A binder for Internalin-A from Moraxella equi has to solve a mixed chemical problem. The site is a stretch of strands and adjoining loops where tyrosines and tryptophans lie among aspartates and arginines, so covering the aromatic rings also means accommodating charged neighbours that prefer water or a polar partner.

The target sequence is: MLFLNENEIQDFSALANLTQLTTLWLCHNQIQDISALANLTQLTKLDLSDNDIQDISILANLKQLTRLYFWKNQIQEISVLVNLINLEDLDLRDNPINPQDIEWLRQQLPNCYIYF

The starting binder is a nanobody: QVQLQESGGGSVQAGGSLRLSCVASGSISNIRLTDWYRQAPGKQRELVAGIFAWGSTSYGDFVKGRFTISRDNAKNTVYLQMDSLKPEDTAVYYCAAFKGLPGGRIGVYWGHGTQVTVSS

Predicted starting complex, target first:
């Protein structure tokens, strides 16, 4: 478990080798690029709320996620999230997402509570 | 089926404090998230703070450490402690509850709102 909230972080590449992490909290930073997450495949809980994230395609690798927080980012495209079949709670509030895409995602992940 | 009642609003001078309460009643099982929103005249409603059932919290940027959200499960109540109030915090404050429903669906229930007025 690692808490790095409220630190003005833009680049967290130093964390890329902590492949045993299950919980990572990086909310209230200035992150845009999340490619450093590519090898953190043991993550079950990830909080990236209140950052500047737009591209979430790397999340396709993080199939063990059960709770994912993206409140207040710049996300528009969410199709990759269908790969995260273990999600139980997904927070997408305050992102520029088409509501029809949210409804589509609810149909693809019927056991996931999606907050929008 | 979920009823929310806000209270604790009122008028204060700039720099003052208020504590808002949101009491949930009715079919309140599986409320997963409770938010506070605010809306000033002519403005869009904006998220002030939120608290998940497991304790995770979030705050709007304008809060800047002045407000604290908390929950008392024994009373089915979510609080918003507002300190260092400014005239720009003047708004109607609403609570909203996100209840988990069968099939992964979310029911969203709104309170009626409570007025907060901050004079300079």
């Amino acid at each position: 478990m690692l808490f790095l909230n409220e630190n003005e972080i833009q680049d967290f590449s130093a964390l890329a080798n902590l492949t045993q992490l299950t919980t990572l909290w990086l909310c209230h930073n200035q992150i845009q690029d999340i490619s450093a997450l590519a090898n953190l495949t043991q993550l079950t809980k990830l909080d990236l709320s209140d950052n500047d994230i737009q591209d979430i395609s790397i999340l396709a690798n993080l199939k063990q996620l059960t709770r994912l927080y993206f409140w207040k980012n710049q996300i528009q495209e969410i199709s990759v999230l269908v790969n995260l079949i273990n999600l139980e709670d997904l927070d997408l509030r305050d992102n520029p997402i088409n509501p029809q895409d949210i409804e589509w995602l609810r149909q693809q992940l019927p056991n996931c509570y999606i907050y929008f | 089926q979920v009823q929310l009642q806000e209270s604790g609003g009122g008028s204060v001078q700039a720099g003052g404090s208020l504590r808002l309460s949101c009491v949930a009643s009715g079919s309140i099982s599986n409320i997963r998230l409770t938010d506070w929103y605010r809306q000033a005249p002519g403005k869009q409603r904006e998220l002030v703070a939120g608290i998940f059932a497991w304790g995770s919290t979030s705050y709007g940027d304008f809060v800047k450490g002045r407000f604290t959200i908390s929950r008392d499960n024994a009373k089915n109540t979510v609080y918003l402690q507002m300190d260092s109030l400014k005239p720009e915090d003047t708004a109607v404050y609403y609570c909203a509850a996100f209840k988990g429903l069968p099939g992964g669906r979310i029911g969203v229930y709104w309170g009626h709102g409570t007025q907060v007025t901050v004079s300079s």

All structures and binding outcomes here are computed predictions, and none has been measured. Residues are numbered sequentially along each chain, not by an antibody scheme. Each trial alters the running best, which at first is the starting nanobody.

Trial 1 makes the substitution Y59H in CDR2, where the tyrosine only grazes target H28 and W71. Y59H likely makes the nanobody a tighter binder, and it is carried forward. The histidine touches the same residues just as lightly, while binder K64 settles against target E6 and binder R32 stops packing on target Y115. The contacts at position 59 itself do not explain the gain.

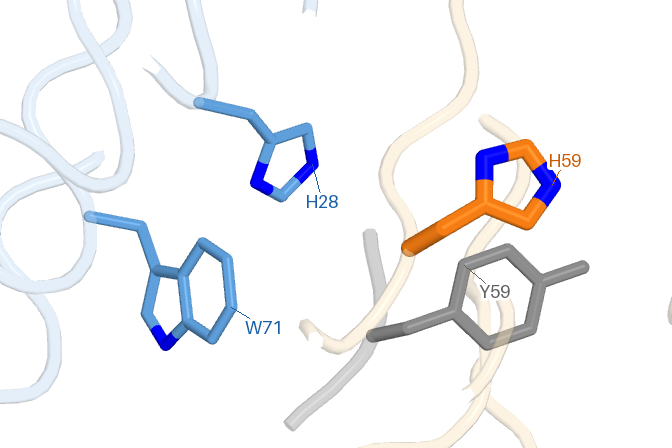
Y59H is shown beside target H28 and W71, with the old side chain gray, the new one orange and the target's residues blue. Here and below, any dashes link polar atoms that lie close in one sampled model; a bond that most other predictions lack is treated as absent in the text.

Trial 2 tries G100N in CDR3, at a glycine that brushes target Y113. With G100N in place, predicted binding is far weaker than for the running best. The variant has no reliable placement on the target. The loop may need glycine's small size or backbone freedom here.

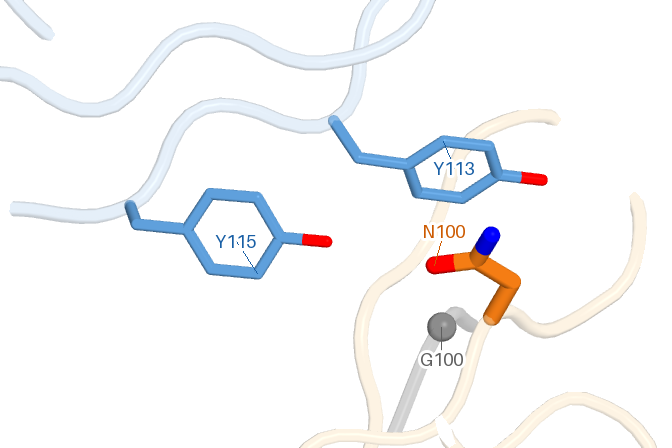
G100N is shown with target Y113 and Y115.

Trial 3, F52A, trims a CDR2 ring that rests on target Y69 and Y115. For this variant, the computed strength of binding shrinks. Alanine keeps no lasting contact, and a new hydrogen bond from binder S56 to target D47 apparently cannot replace the aromatic packing.

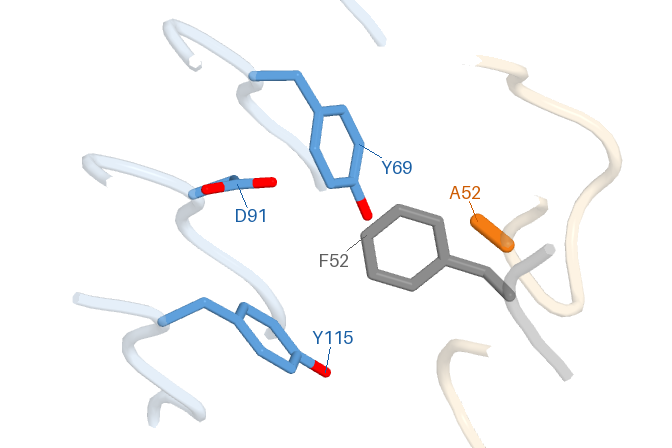
F52A is shown with target Y69, D91 and Y115.

Trial 4 combines R32L and G100R. Binder R32, in CDR1, forms a salt bridge with target D89, lies against target Y113 and sits near the like charge of target R67; the glycine skims that same tyrosine. The pair greatly weakens predicted binding. The nanobody adopts a different pose, with its L32 on target L4 and N7 and its R100 on target N7. Either substitution could have unsettled the original arrangement.

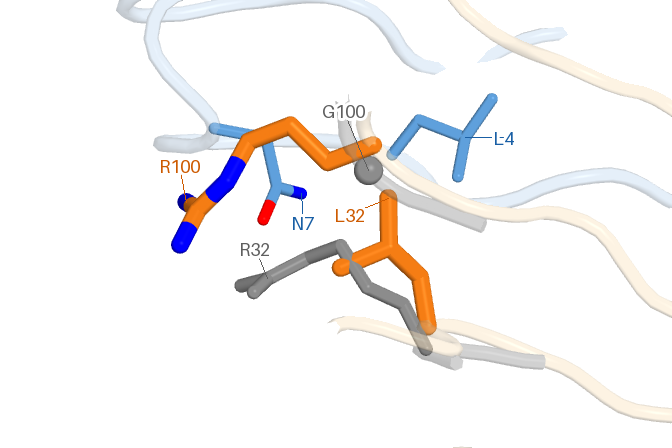
R32L and G100R are shown with target L4 and N7, with the old binder laid onto the new pose.

Trial 5 pairs R32V with F52Y, changing both the partner of target D89 and the ring on target Y69 and Y115. Together they likely make a much looser binder. No dependable complex emerges. Valine cannot form a salt bridge, which is one plausible cause.

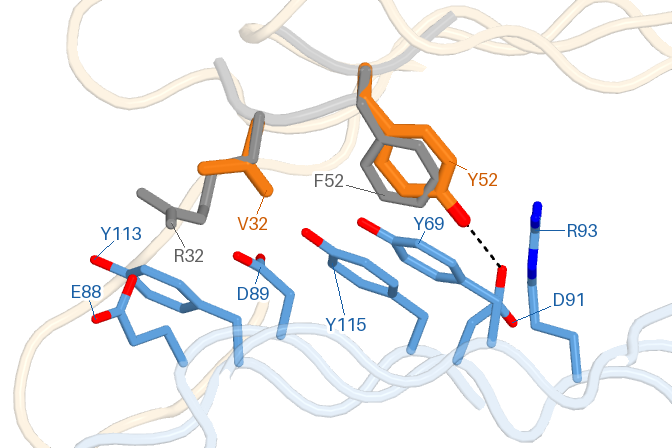
R32V and F52Y are shown with target residues including Y69, D89, D91 and Y115.

Trial 6 introduces L33Y in CDR1, where leucine leans on target Y115. With L33Y in place, modelled binding is far weaker. The tyrosine keeps that contact and adds packing and a hydrogen bond with target R93, but binder F52 loses target Y115 and binder K64 loses target E6. The larger ring may crowd its neighbours, so its own new contacts are only part of the balance.

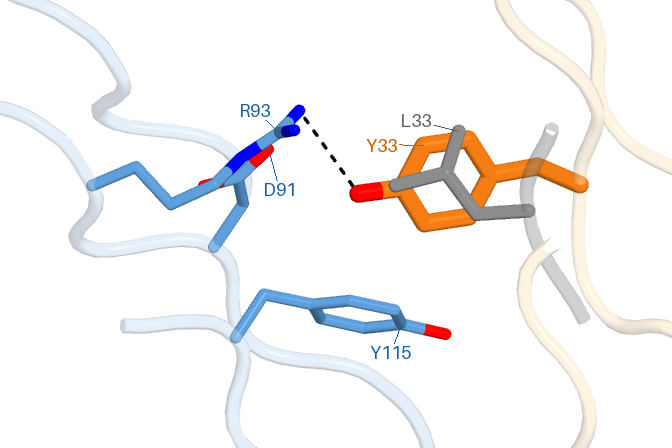
L33Y is shown with target D91, R93 and Y115.

Trial 7 makes G100F and R105M, at two CDR3 residues in faint contact with target Y113. The expected strength of binding falls sharply, and the nanobody cannot be placed with confidence. This fits a need for glycine at position 100, although the methionine may share responsibility.

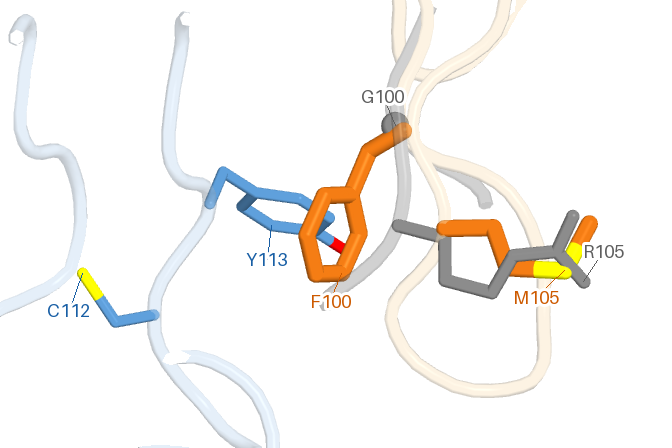
G100F and R105M are shown with target C112 and Y113, with the variant laid onto the earlier design's pose.

Trial 8 joins R32Y to G104T. The arginine pairs with target D89, and the CDR3 glycine makes a backbone-to-backbone hydrogen bond with target P110. These substitutions severely weaken predicted binding, leaving no trustworthy pose to inspect. Loss of the arginine is again a suspect, but it has only been replaced alongside other changes.

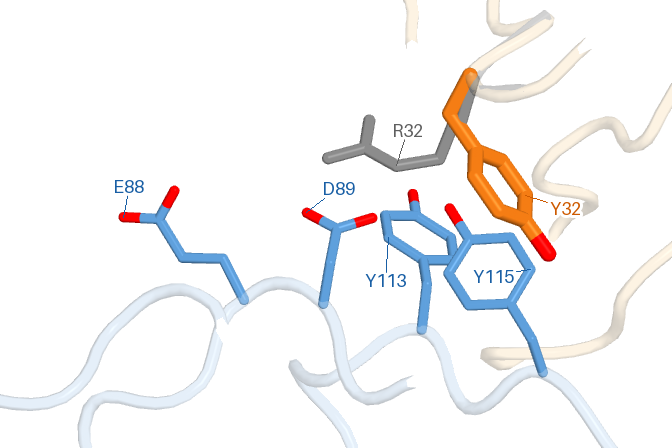
R32Y is shown with target E88, D89, Y113 and Y115, with the variant laid onto the earlier design's pose.

Trial 9 combines S58H and G104I. In the running best, the CDR2 serine has no stable contact, while the glycine bonds to the backbone of target P110. The pair likely makes a tighter binder, and both substitutions join Y59H. Binder H58 packs against target W71 and hydrogen-bonds to target R93, and binder I104 lies across target N111, C112 and Y113, although binder K64 leaves target E6. Both larger side chains probably cover surface that was unused, and neither can be credited alone.

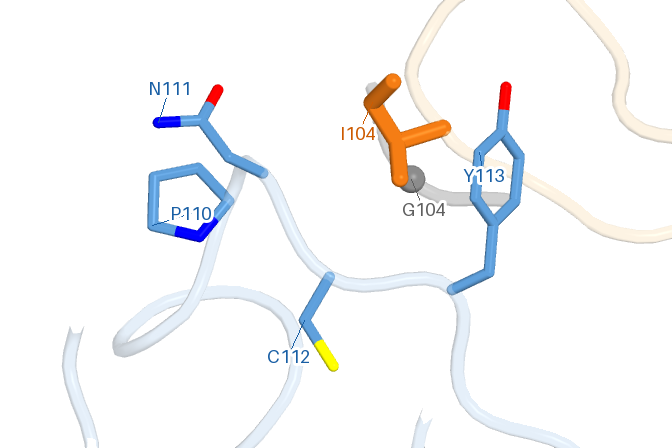
G104I is shown with target P110, N111, C112 and Y113.

Trial 10 tries L33Q with I104M, replacing the leucine on target Y115 and the isoleucine on target N111, C112 and Y113. With both in place, computed binding is far weaker than for the running best. No pose is reliable. Glutamine's polarity or methionine's flexibility may suit these surfaces less well than a branched hydrocarbon does.

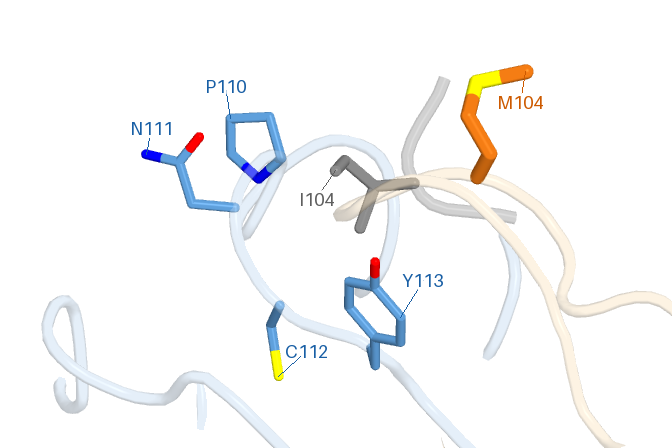
I104M is shown with target P110, N111, C112 and Y113.

Trial 11 makes F52R and H58F. The phenylalanine covers target Y69 and Y115, and the histidine meets target W71 and R93. The predicted strength of binding drops steeply, and the structure of the complex is uncertain. A flexible, charged arginine may be a poor stand-in for the ring, though the histidine's hydrogen-bonding ability is removed too.

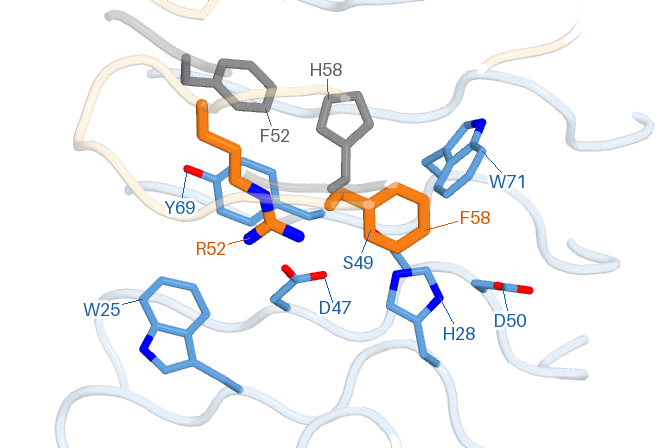
F52R and H58F are shown with target residues including D47, Y69 and W71, with the variant laid onto the earlier design's pose.

Trial 12, W54S, replaces a CDR2 tryptophan that lies against target R67, Y69 and D89 and hydrogen-bonds to that tyrosine. W54S greatly weakens modelled binding. The variant finds no convincing position, probably because serine is too small to span the surface under the indole ring.

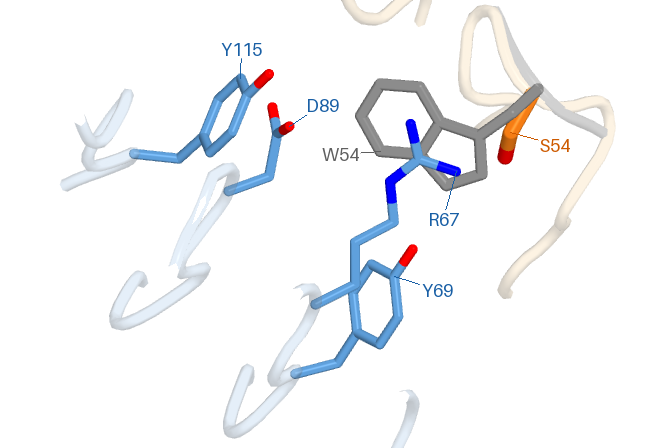
W54S is shown with target R67, Y69, D89 and Y115, with the variant laid onto the earlier design's pose.

Trial 13 tests F52Y alone, adding a hydroxyl to the ring on target Y69 and Y115. It likely makes a looser binder. The tyrosine packs on target Y69 and D91 and hydrogen-bonds to the aspartate, but no longer rests on target Y115, which also loses its hydrogen bond with binder R32. Binder S56 switches its own hydrogen bond from target Y69 to D47. Accommodating the hydroxyl seems to cost more than its bond returns.

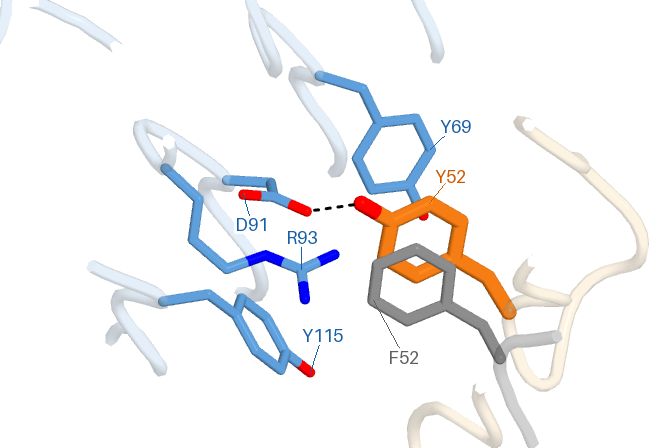
F52Y is shown with target Y69, D91, R93 and Y115.

Trial 14 introduces N30V in CDR1, where asparagine hydrogen-bonds to target Y113. With N30V in place, expected binding is weaker. Valine has no polar side-chain group and holds no steady contact, so the missing bond is the likely reason.

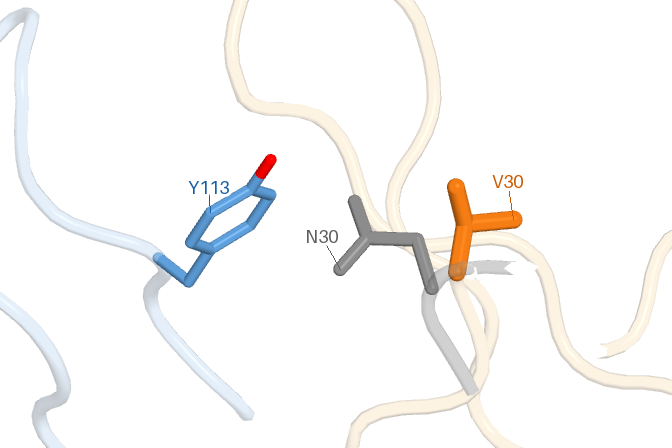
N30V is shown with target Y113.

Trial 15 tests H58F alone, at the histidine that rests on target W71 and bonds to target R93. The computed strength of binding shrinks. Phenylalanine touches both residues but makes no hydrogen bond, suggesting that this position favors a ring with polar atoms.

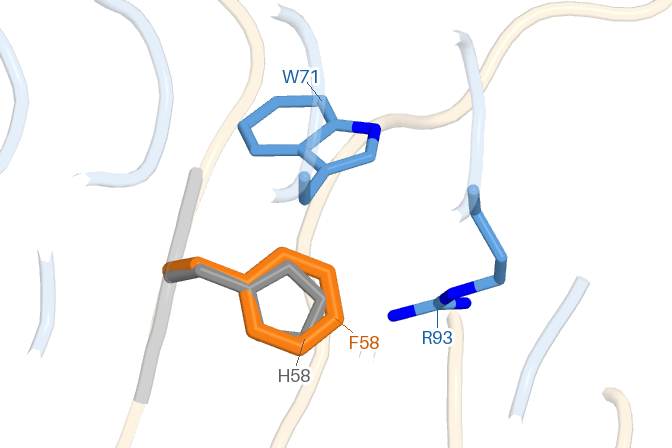
H58F is shown with target W71 and R93.

Trial 16 makes S56V in CDR2, where serine hydrogen-bonds to target Y69. S56V strengthens predicted binding and enters the running best. Valine nestles against target W25 and Y69, whose rings probably suit a small hydrophobic group better than a hydroxyl. Nearby, binder F52 gains contact with target D91, binder H58 trades its hydrogen bond to target R93 for one to target D47, and binder W54 stops packing on target Y69.

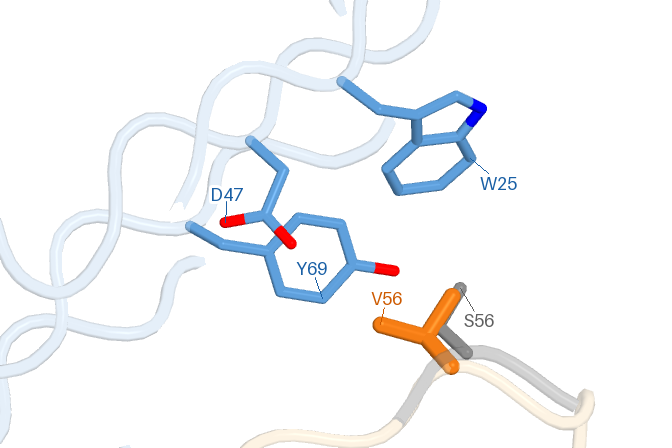
S56V is shown with target W25, D47 and Y69.

Trial 17 repeats F52Y in this new setting, where the phenylalanine touches target Y69, D91 and Y115. It likely makes a looser binder once more. The tyrosine keeps both aromatic partners and hydrogen-bonds to target D91, but binder H58 loses its packing on target D47 and its bond to target S49. In both settings, the hydroxyl appears to gain a bond at its neighbours' expense.

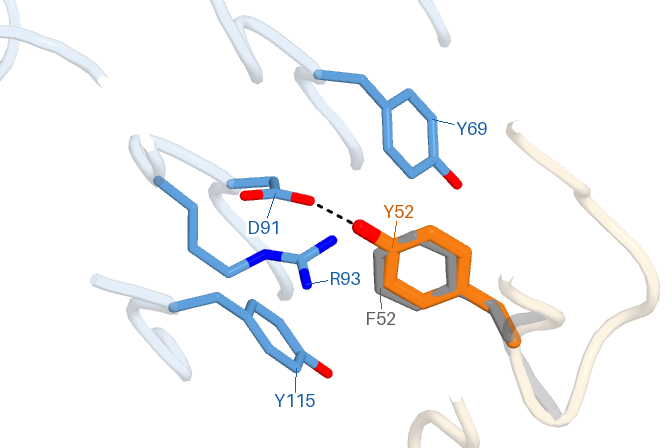
F52Y is shown with target Y69, D91, R93 and Y115.

Trial 18 tries W54D, at the tryptophan that now lies on target R67 and D89 and bonds to target Y69. With W54D in place, modelled binding is weaker. Aspartate keeps the hydrogen bond and forms a salt bridge with target R67, but binder R32 loses hold of target Y115 and binder H58 no longer packs on target D47. The charge pair may recover part of what the large ring provides, which would fit the heavier loss with serine.

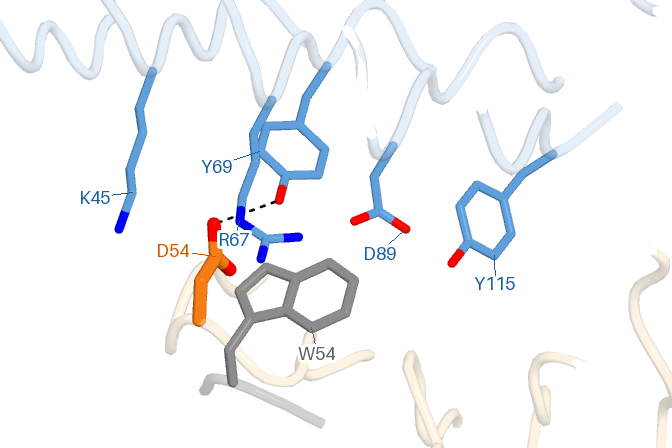
W54D is shown with target K45, R67, Y69, D89 and Y115.

The best design overall carries S56V, S58H, Y59H and G104I. Its interface is modelled with confidence, and its predicted binding is far stronger than that of the starting nanobody.

Its sequence is: QVQLQESGGGSVQAGGSLRLSCVASGSISNIRLTDWYRQAPGKQRELVAGIFAWGVTHHGDFVKGRFTISRDNAKNTVYLQMDSLKPEDTAVYYCAAFKGLPGIRIGVYWGHGTQVTVSS

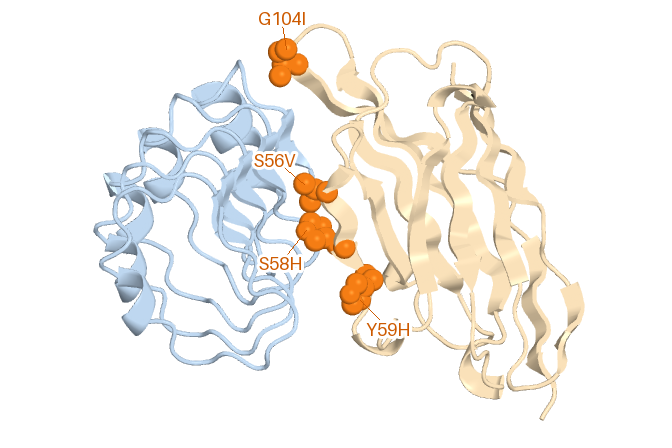
The whole final complex is shown with the target pale blue, the binder pale orange and the side chains that differ from the start as orange spheres.

The predictions favor a binder that covers this target's aromatic residues with closely fitted side chains. In CDR2, that means phenylalanine at 52 on target Y69 and Y115, tryptophan at 54 across target R67 and D89, and valine at 56 against target W25 and Y69. Histidine suits 58, where it meets target W71 while bonding to target D47 and S49, and also 59, where it ends up reaching target E6 and H28. In CDR3, isoleucine at 104, introduced together with the histidine at 58, covers target P110 through Y113.

They also favor keeping binder N30 for its bond to target Y113, binder L33 on target Y115, glycine at 100 and, on the evidence of paired substitutions only, binder R32 opposite target D89. Binder D35 and D61 form salt bridges with target R93 and K72 respectively, but their importance is untested. The changes to avoid are shrinking the rings at 52 or 54, adding a hydroxyl at 52, making the ring at 58 nonpolar and adding bulk at 33 or 100. On this surface, a new hydrogen bond or salt bridge often fails to improve predicted binding when surrounding contacts are lost with it.